# Shaping a minibinder against a CheX-like protein

The target is a chemotaxis phosphatase CheX-like protein from Pseudonocardiaceae, and the binder is a 90-residue miniprotein. Every structure here is a prediction, and each effect on binding is judged from the modelled interface rather than measured.

Target sequence: MTEALPVPKQVRDVLSDLFNKDVTVNIADVPSADDVSAVAVYTRDPGMTLHGVIGFDLQLAANAAAAMGLVPPGGAEACVEDGELSGLLTDILKEVCNILTVLFTRDGGPHVKFNALYTPAAAITGDIRPHLAALGNRLDLKVDIAGGYKGGMLSVVATP

Starting design: GYYIWVGDEEFPAAVVMEHKGRLAVRYKNFYVSSAEGKKKLRDFIKEVLDENNFKYDEEEVDKVESMSDEEIKELVLKLFKENGAKVIKQ

Modelled complex:
């Protein structure tokens, strides 16, 4: 059962380094696809083959972006109240997603790259949505960020 | 769902939950659901128990193919508890 996906501690460490803040993670149930508001898509060469996806609920998407960009927690809170990310937080979330490529990177494995971020939930296309719901090889975490930010759900899903 | 710790590890080794109305069992980063077939789920359960050197009656686990999802859930939770794992519902 050796897996290509990281263990929870590795995700915690990557996020903590990224935000320069204490992060805690806990294993969680597979979330409803309806709760996912942003999806990052990762591809491998050749042919830009789908390698995996990372899903965020709205609260984590907004707060992770805000923490990364040093936007006060109130800026994330406003996006959650609006039901979607601002343009600023979307751009910052793309940078977060680019760094999170490391979660799919393994010695001797394929070269994986961040392809695109799909948000809000209505922008998540029908060819991506099944990957969010697929069981198999995945890690689902409740993430909490220090510094007055709120946490949320993170899903890391590898394709077969 | 039910979260299962083996020993004093920080994170649960297994999760037993409902996914789309069917039983799903997670071990490490793999999930198998009864929706994929109870034979596949049985084989996964045996693999998980064997990897942890847990004792179990193979004939009892073989009956998974004829059990309901609720019966399978109760069996899996029982087998983990009998082998000293902590089981917490969350």
């Amino acid at each position: 059962m050796t897996e290509a996906l990281p263990v929870p501690k590795q995700v915690r460490d990557v996020l903590s380094d990224l935000f320069n803040k204490d992060v805690t993670v806990n294993i969680a149930d597979v979330p409803s696809a309806d709760d996912v508001s942003a999806v990052a898509v990762y591809t491998r060469d050749p042919g830009m083959t789908l390698h995996g996806v990372i899903g965020f609920d709205l609260q984590l998407a907004a707060n992770a972006a805000a923490a990364m960009g040093l936007v006060p927690p109130g800026g994330a809170e406003a996006c959650v109240e609006d039901g979607e990310l601002s343009g600023l937080l979307t751009d910052i979330l793309k940078e977060v997603c680019n760094i999170l490529t490391v979660l799919f990177t393994r010695d001797g494995g394929p070269h994986v790259k961040f392809n695109a971020l799909y948000t809000p939930a209505a922008a998540i296309t029908g060819d991506i949505r099944p990957h969010l719901a697929a069981l198999g090889n995945r890690l689902d975490l409740k993430v909490d960020i220090a510094g007055g930010y709120k946490g949320g759900m993170l899903s890391v899903v590898a394709t077969p | 769902g039910y979260y299962i710790w083996v020993g004093d590890e920080e994170f649960p080794a297994a999760v037993v939950m409902e996914h789309k109305g069917r039983l799903a069992v997670r071990y490490k980063n793999f999930y198998v659901s009864s929706a994929e077939g109870k034979k596949k789920l049985r084989d996964f359960i045996k693999e998980v128990l064997d990897e942890n050197n847990f004792k179990y009656d193979e004939e009892e686990v073989d009956k998974v193919e004829s059990m309901s999802d609720e019966e399978i859930k109760e069996l899996v939770l029982k087998l983990f508890k009998e082998n000293g794992a902590k089981v917490i519902k969350q």

The starting design meets the target mainly through its strands and loops. Binder Asn29 and Tyr31 form main-chain hydrogen bonds with target Arg138 and Gly136. Binder Tyr3, Pro12, Met17 and His19 cover target Ile27 through Val30 and nearby Leu135, while binder Glu10 and Phe11 meet the target helix carrying Pro8, Lys9 and Arg12. The binder's first helix rests against target Met1.

Each step alters the working design, the best so far, and is compared with it.

## 1. Y31E

Y31E is predicted to be severely damaging. Binder Tyr31, on the fourth strand, lies against target Val30, Leu135 and Arg138 while its backbone bonds to Gly136. With glutamate there, no reliable complex emerges. An acid might seem a good partner for the arginine, but it probably cannot reproduce the tyrosine's fit on this partly hydrophobic patch.

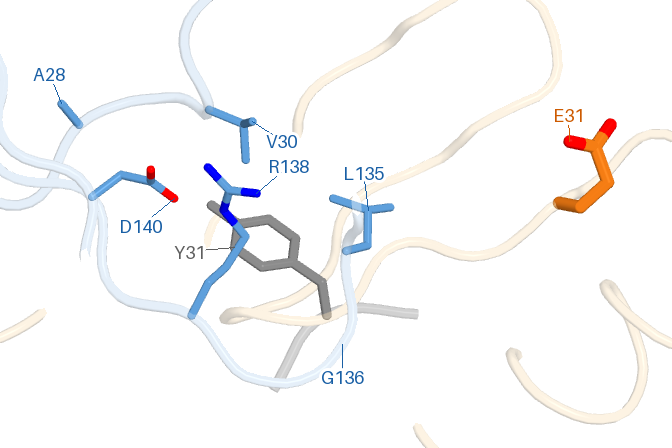
Y31E overlaid on the earlier pose near target Val30, Leu135 and Arg138, with the old side chain gray, the new one orange and target residues blue. In every panel, a dashed line is a polar contact in that particular model; some don't hold up in repeat predictions, and the text doesn't count them.

## 2. P12L

The prediction for P12L is also heavily damaging. Binder Pro12 sits in a loop touching target Ile27, and the leucine variant has no dependable placement. Leucine is hydrophobic too, so what goes missing may be proline's compact shape or its restraint on the loop.

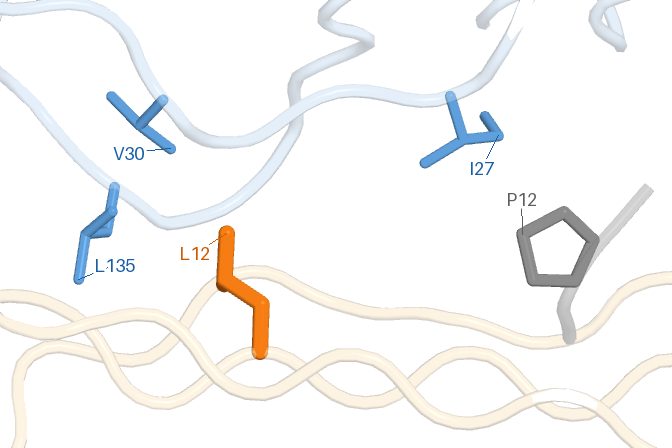
P12L superimposed on the earlier pose, with target Ile27, Val30 and Leu135.

## 3. Y3S

Y3S is predicted to do major damage. From the first strand, binder Tyr3 leans on target Ile27 and Ala28 and hydrogen-bonds to Asp29, including its backbone. The serine variant cannot be docked with confidence. Serine retains a hydroxyl but presumably lacks the reach and surface to do the same work.

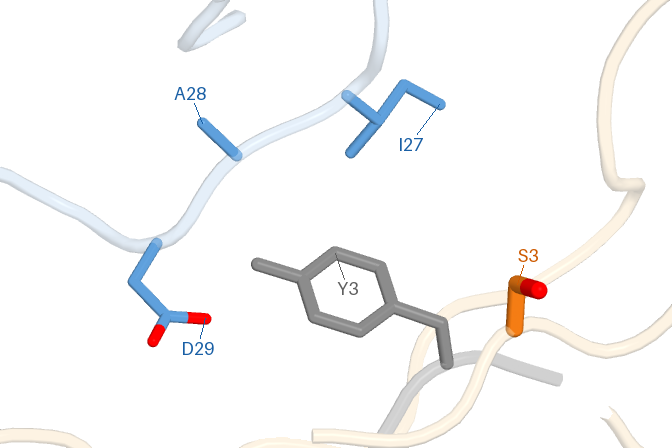
Y3S beside target Ile27, Ala28 and Asp29.

## 4. N29H, S33N and E47K

Together, N29H, S33N and E47K are predicted to be very damaging. Binder Asn29, in a loop, contacts target Leu5 and bonds to the Arg138 backbone. Binder Ser33 only grazes target Leu135, and the helical Glu47 touches target Met1. The variant yields no trustworthy pose, and the blame cannot be assigned to any one substitution.

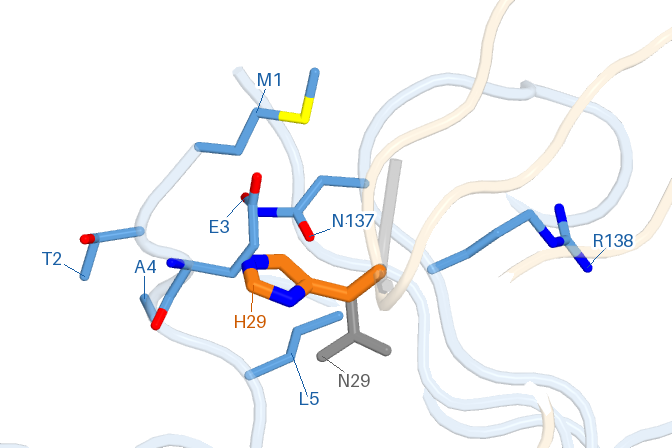
N29H laid over the earlier pose, near target Leu5, Asn137 and Arg138.

## 5. H19Y

H19Y is predicted to be advantageous and enters the working design. On the binder's second strand, tyrosine keeps the histidine's contacts with target Val30 and Leu135 and its hydrogen bond to the Ala133 backbone. The larger ring may cover the hydrophobic pair more fully. Elsewhere, binder Lys28 gains a salt bridge with target Glu3, which could also contribute.

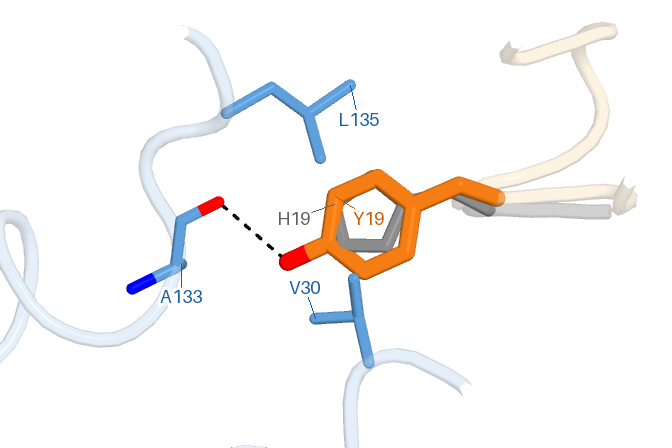
H19Y with target Val30, Ala133 and Leu135.

## 6. E47R

E47R is predicted to be tolerated, with essentially no change, so the working design keeps glutamate. Binder Glu47 rests on target Met1, which the arginine only brushes, and binder Lys28 loses its contact and salt bridge with target Glu3. That a charge reversal costs so little suggests these contacts near the target's N-terminus are peripheral.

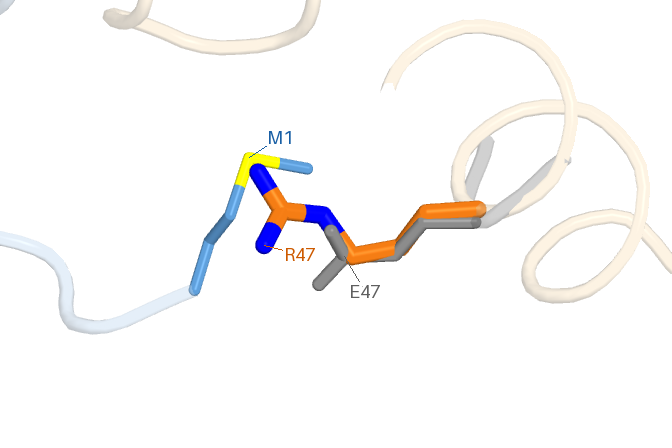
E47R next to target Met1.

## 7. E10Q

Modelling marks E10Q as severely damaging. Binder Glu10 reaches from its loop to form a salt bridge with target Arg12, and with glutamine the complex is no longer confidently predicted. The two side chains are nearly the same size, which points to the ion pair as an important anchor.

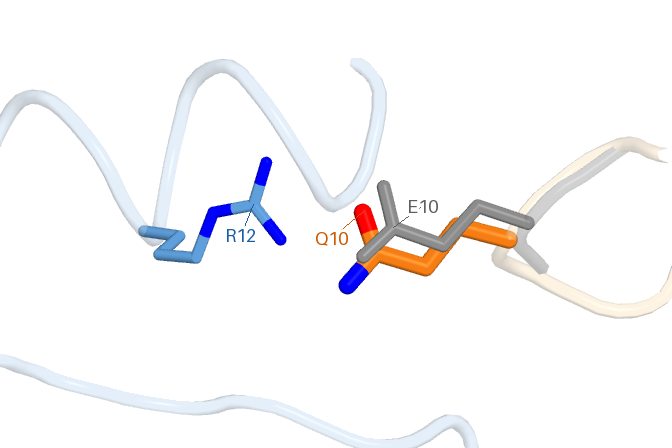
E10Q overlaid on the earlier pose, facing target Arg12.

## 8. E10D

E10D, too, is predicted to be highly damaging. Aspartate preserves the charge that binder Glu10 offers target Arg12, yet no convincing pose results. It is one methylene shorter, so the salt bridge apparently needs glutamate's length as well as its charge.

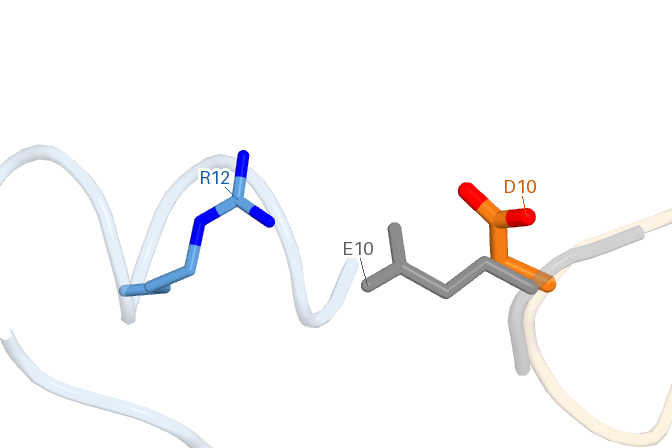
E10D opposite target Arg12.

## 9. Y19H, N29G and S33P

The combination of Y19H, N29G and S33P is predicted to be damaging. Binder His19 keeps the tyrosine's partners. Binder Gly29 holds the main-chain bond to target Arg138 but gives up the asparagine's packing on Leu5 and its bonds to the Leu5 and Pro6 backbones. Binder Pro33 settles against target Leu135, which serine hardly reached.

Meanwhile, binder Arg26 leaves target Ile27 for the Arg138 backbone, and binder Lys28 loses target Glu3. Undoing the favorable tyrosine plausibly costs something, and proline is often awkward in a strand, but the effects cannot be separated here.

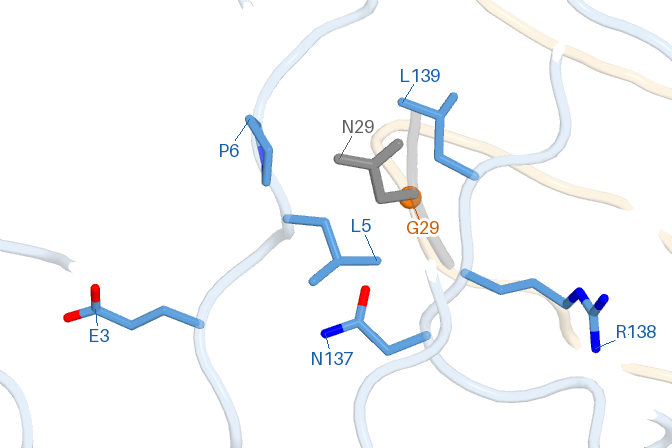
N29G among target Leu5, Pro6, Arg138 and Leu139.

## 10. R26E

R26E comes out as strongly damaging in the prediction. Binder Arg26, on the third strand, lies against target Ile27, and the glutamate variant finds no reliable binding mode. That contact alone hardly explains so large a loss, though a shorter, acidic side chain may suit this spot poorly.

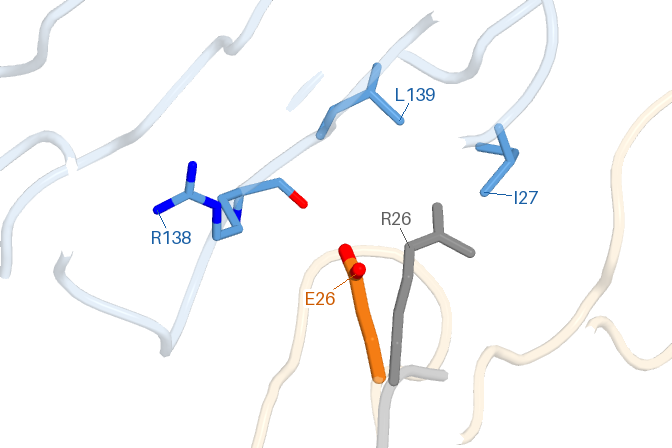
R26E superimposed on the earlier pose, with target Ile27, Arg138 and Leu139.

## 11. M17K

M17K is predicted to be severely damaging. Binder Met17, on the second strand, spans target Asp29 and Val30. Lysine stays against Asp29 and forms a salt bridge with it, but loses Val30. Binder Gly1 also loses its bond to target Asp29, and binder Tyr3 loses Ala28 and the Asp29 backbone. The new ion pair seems a poor trade for hydrophobic packing and the first strand's hydrogen bonds.

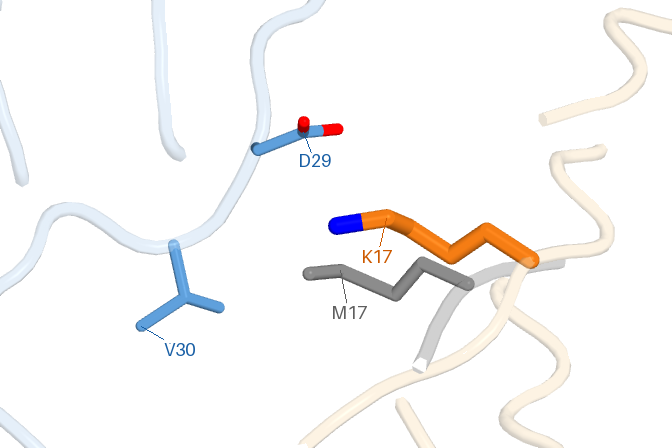
M17K against target Asp29 and Val30.

## 12. F30L, S33A and E36D

F30L, S33A and E36D are jointly predicted to be advantageous, and all three are carried forward. Binder Phe30, on the fourth strand, touches target Met1, Thr2, Glu3 and Asn137, whereas leucine contacts Gly136 instead. Binder Ala33 skims target Leu135 as serine did, and binder position 36 has no persistent target contact with either acid. Binder Lys28 stops packing on target Glu3.

The leucine may let the strand sit more comfortably against the target, but no substitution can be credited individually.

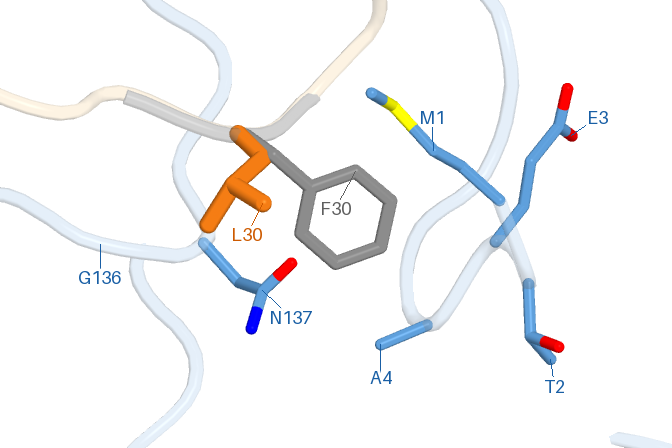
F30L with target Met1, Thr2, Glu3, Gly136 and Asn137.

## 13. N29G

On its own, N29G is predicted to be advantageous, and it joins the working design. The binder loop again gives up target Leu5 and Pro6 while keeping its main-chain bond to Arg138. Binder Arg26 gains a hydrogen bond to the target Arg138 backbone and packs against Leu139.

Glycine may make room for the arginine or ease the turn. The loss in step 9 therefore more likely came from the other substitutions, although the background differs.

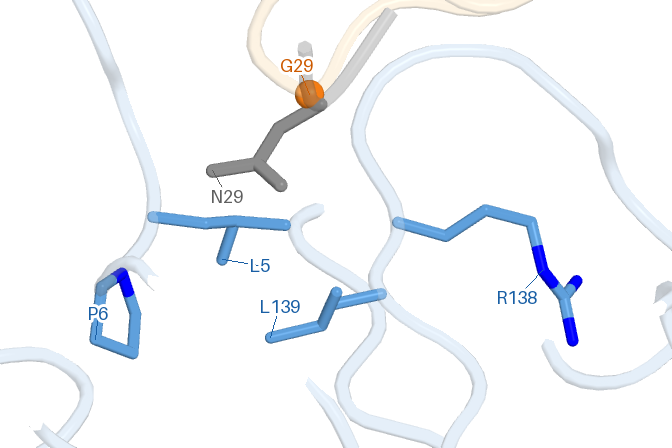
N29G near target Leu5, Pro6, Arg138 and Leu139.

## 14. G1W

The predicted effect of G1W is highly damaging. Binder Gly1 hydrogen-bonds through its backbone to target Asp29, and the tryptophan variant cannot be placed reliably. A bulky indole probably obstructs the close approach of the binder's N-terminus.

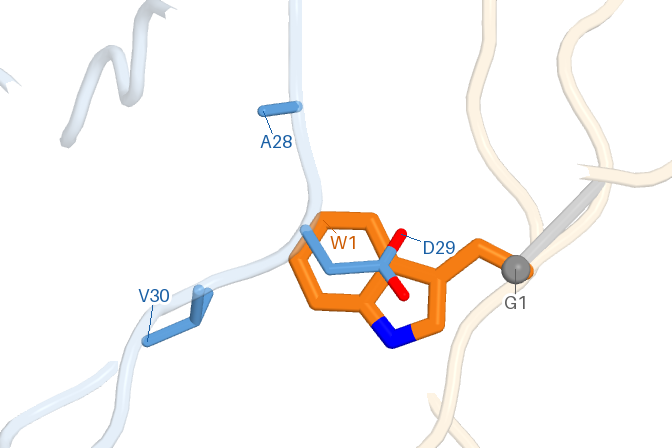
G1W laid over the earlier pose, beside target Ala28, Asp29 and Val30.

## 15. Y19H, R26Q and G29N

Taken together, Y19H, R26Q and G29N are predicted to be severely damaging. Binder His19 still touches target Val30 and Leu135 but lacks the bond to Ala133. Binder Gln26 keeps the bond to the target Arg138 backbone and loses Leu139. Binder Asn29 retains Arg138 and regains the Leu5 backbone, and the whole pose shifts. Two favorable substitutions are reversed at once, so the glutamine's share is unclear.

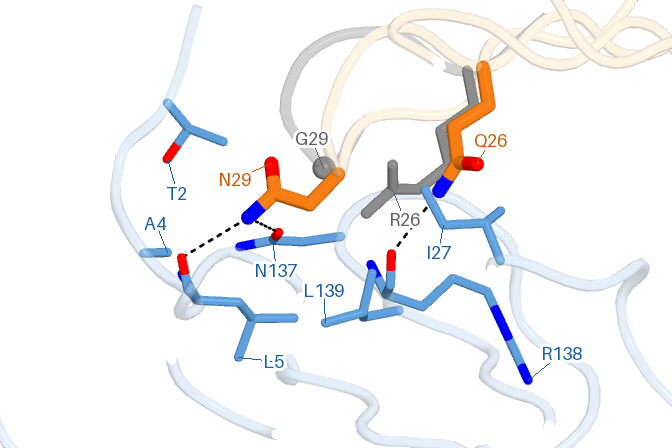
G29N and R26Q with target Leu5, Ile27, Arg138 and Leu139.

## 16. Y31F

Y31F is predicted to be very damaging. Phenylalanine keeps the ring that binder Tyr31 sets against target Val30, Leu135 and Arg138, yet no credible complex forms in the model. The hydroxyl appears to matter, but the contacts do not show why, since the bond to target Gly136 uses the main chain.

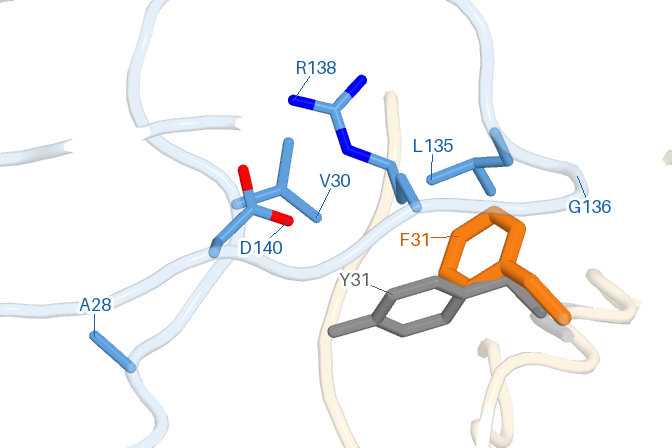
Y31F overlaid on the earlier pose, with target Val30, Leu135, Gly136 and Arg138.

## 17. M17K, Y31T and E47D

Combining M17K, Y31T and E47D is predicted to be heavily damaging, leaving no dependable pose. Binder Met17 and Tyr31 both cover target Val30, whereas binder Glu47 by now has no steady target contact. M17K fared badly alone, as did the other replacements of Tyr31, so those two positions are the likelier causes.

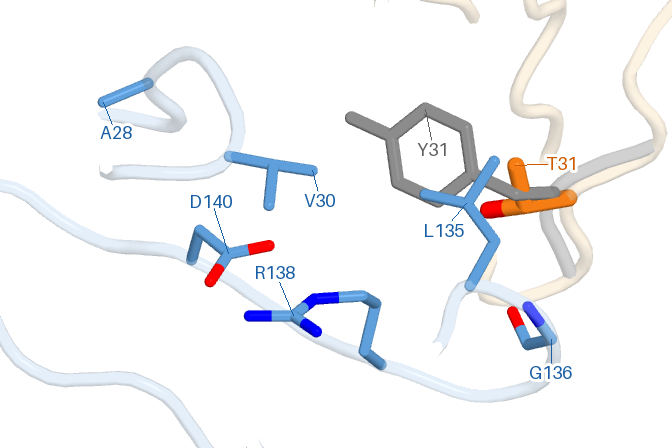
Y31T superimposed on the earlier pose, near target Val30, Leu135 and Arg138.

## The resulting design

The best design is the one from step 13, carrying H19Y, N29G, F30L, S33A and E36D. Its interface is confidently modelled, and it is predicted to be a large improvement on the start.

Final design: GYYIWVGDEEFPAAVVMEYKGRLAVRYKGLYVASADGKKKLRDFIKEVLDENNFKYDEEEVDKVESMSDEEIKELVLKLFKENGAKVIKQ

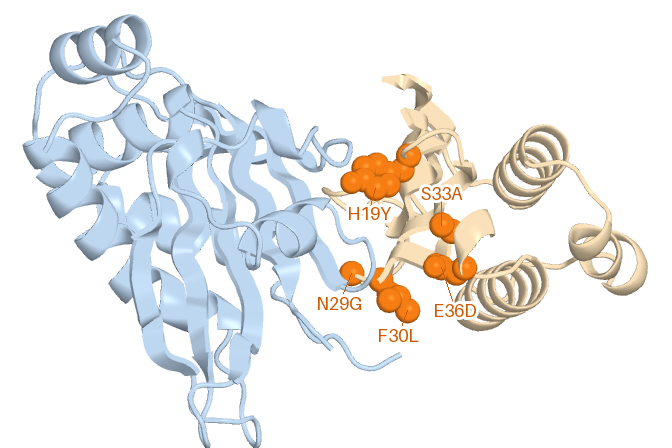
The whole final complex, with the target pale blue, the binder pale orange and side chains that differ from the start as orange spheres.

## What this target wants

The predictions favor covering target Val30 and Leu135 with binder Tyr19 and Tyr31, supported by an uncharged Met17 on Val30. Along target Gly136 to Leu139, they favor main-chain hydrogen bonds from binder positions 29 and 31, with glycine at 29 and the long Arg26 reaching the target strand. Leucine at binder position 30 fits too, though it was only tried with other substitutions.

At target Ile27 to Asp29, the preferred binder residues are a minimal Gly1, an aromatic, hydrogen-bonding Tyr3 and a compact Pro12. Target Arg12 calls for a full-length glutamate at binder position 10. Neighboring Phe11 covers target Pro8, Lys9 and Val25, but was never varied. Contacts with the target's N-terminal residues look dispensable.

The models argue against bulk at binder position 1, lysine at 17, and an acid at 26 or 31. They also discourage seemingly conservative swaps at the anchors, where aspartate or glutamine cannot stand in for binder Glu10, nor phenylalanine for Tyr31.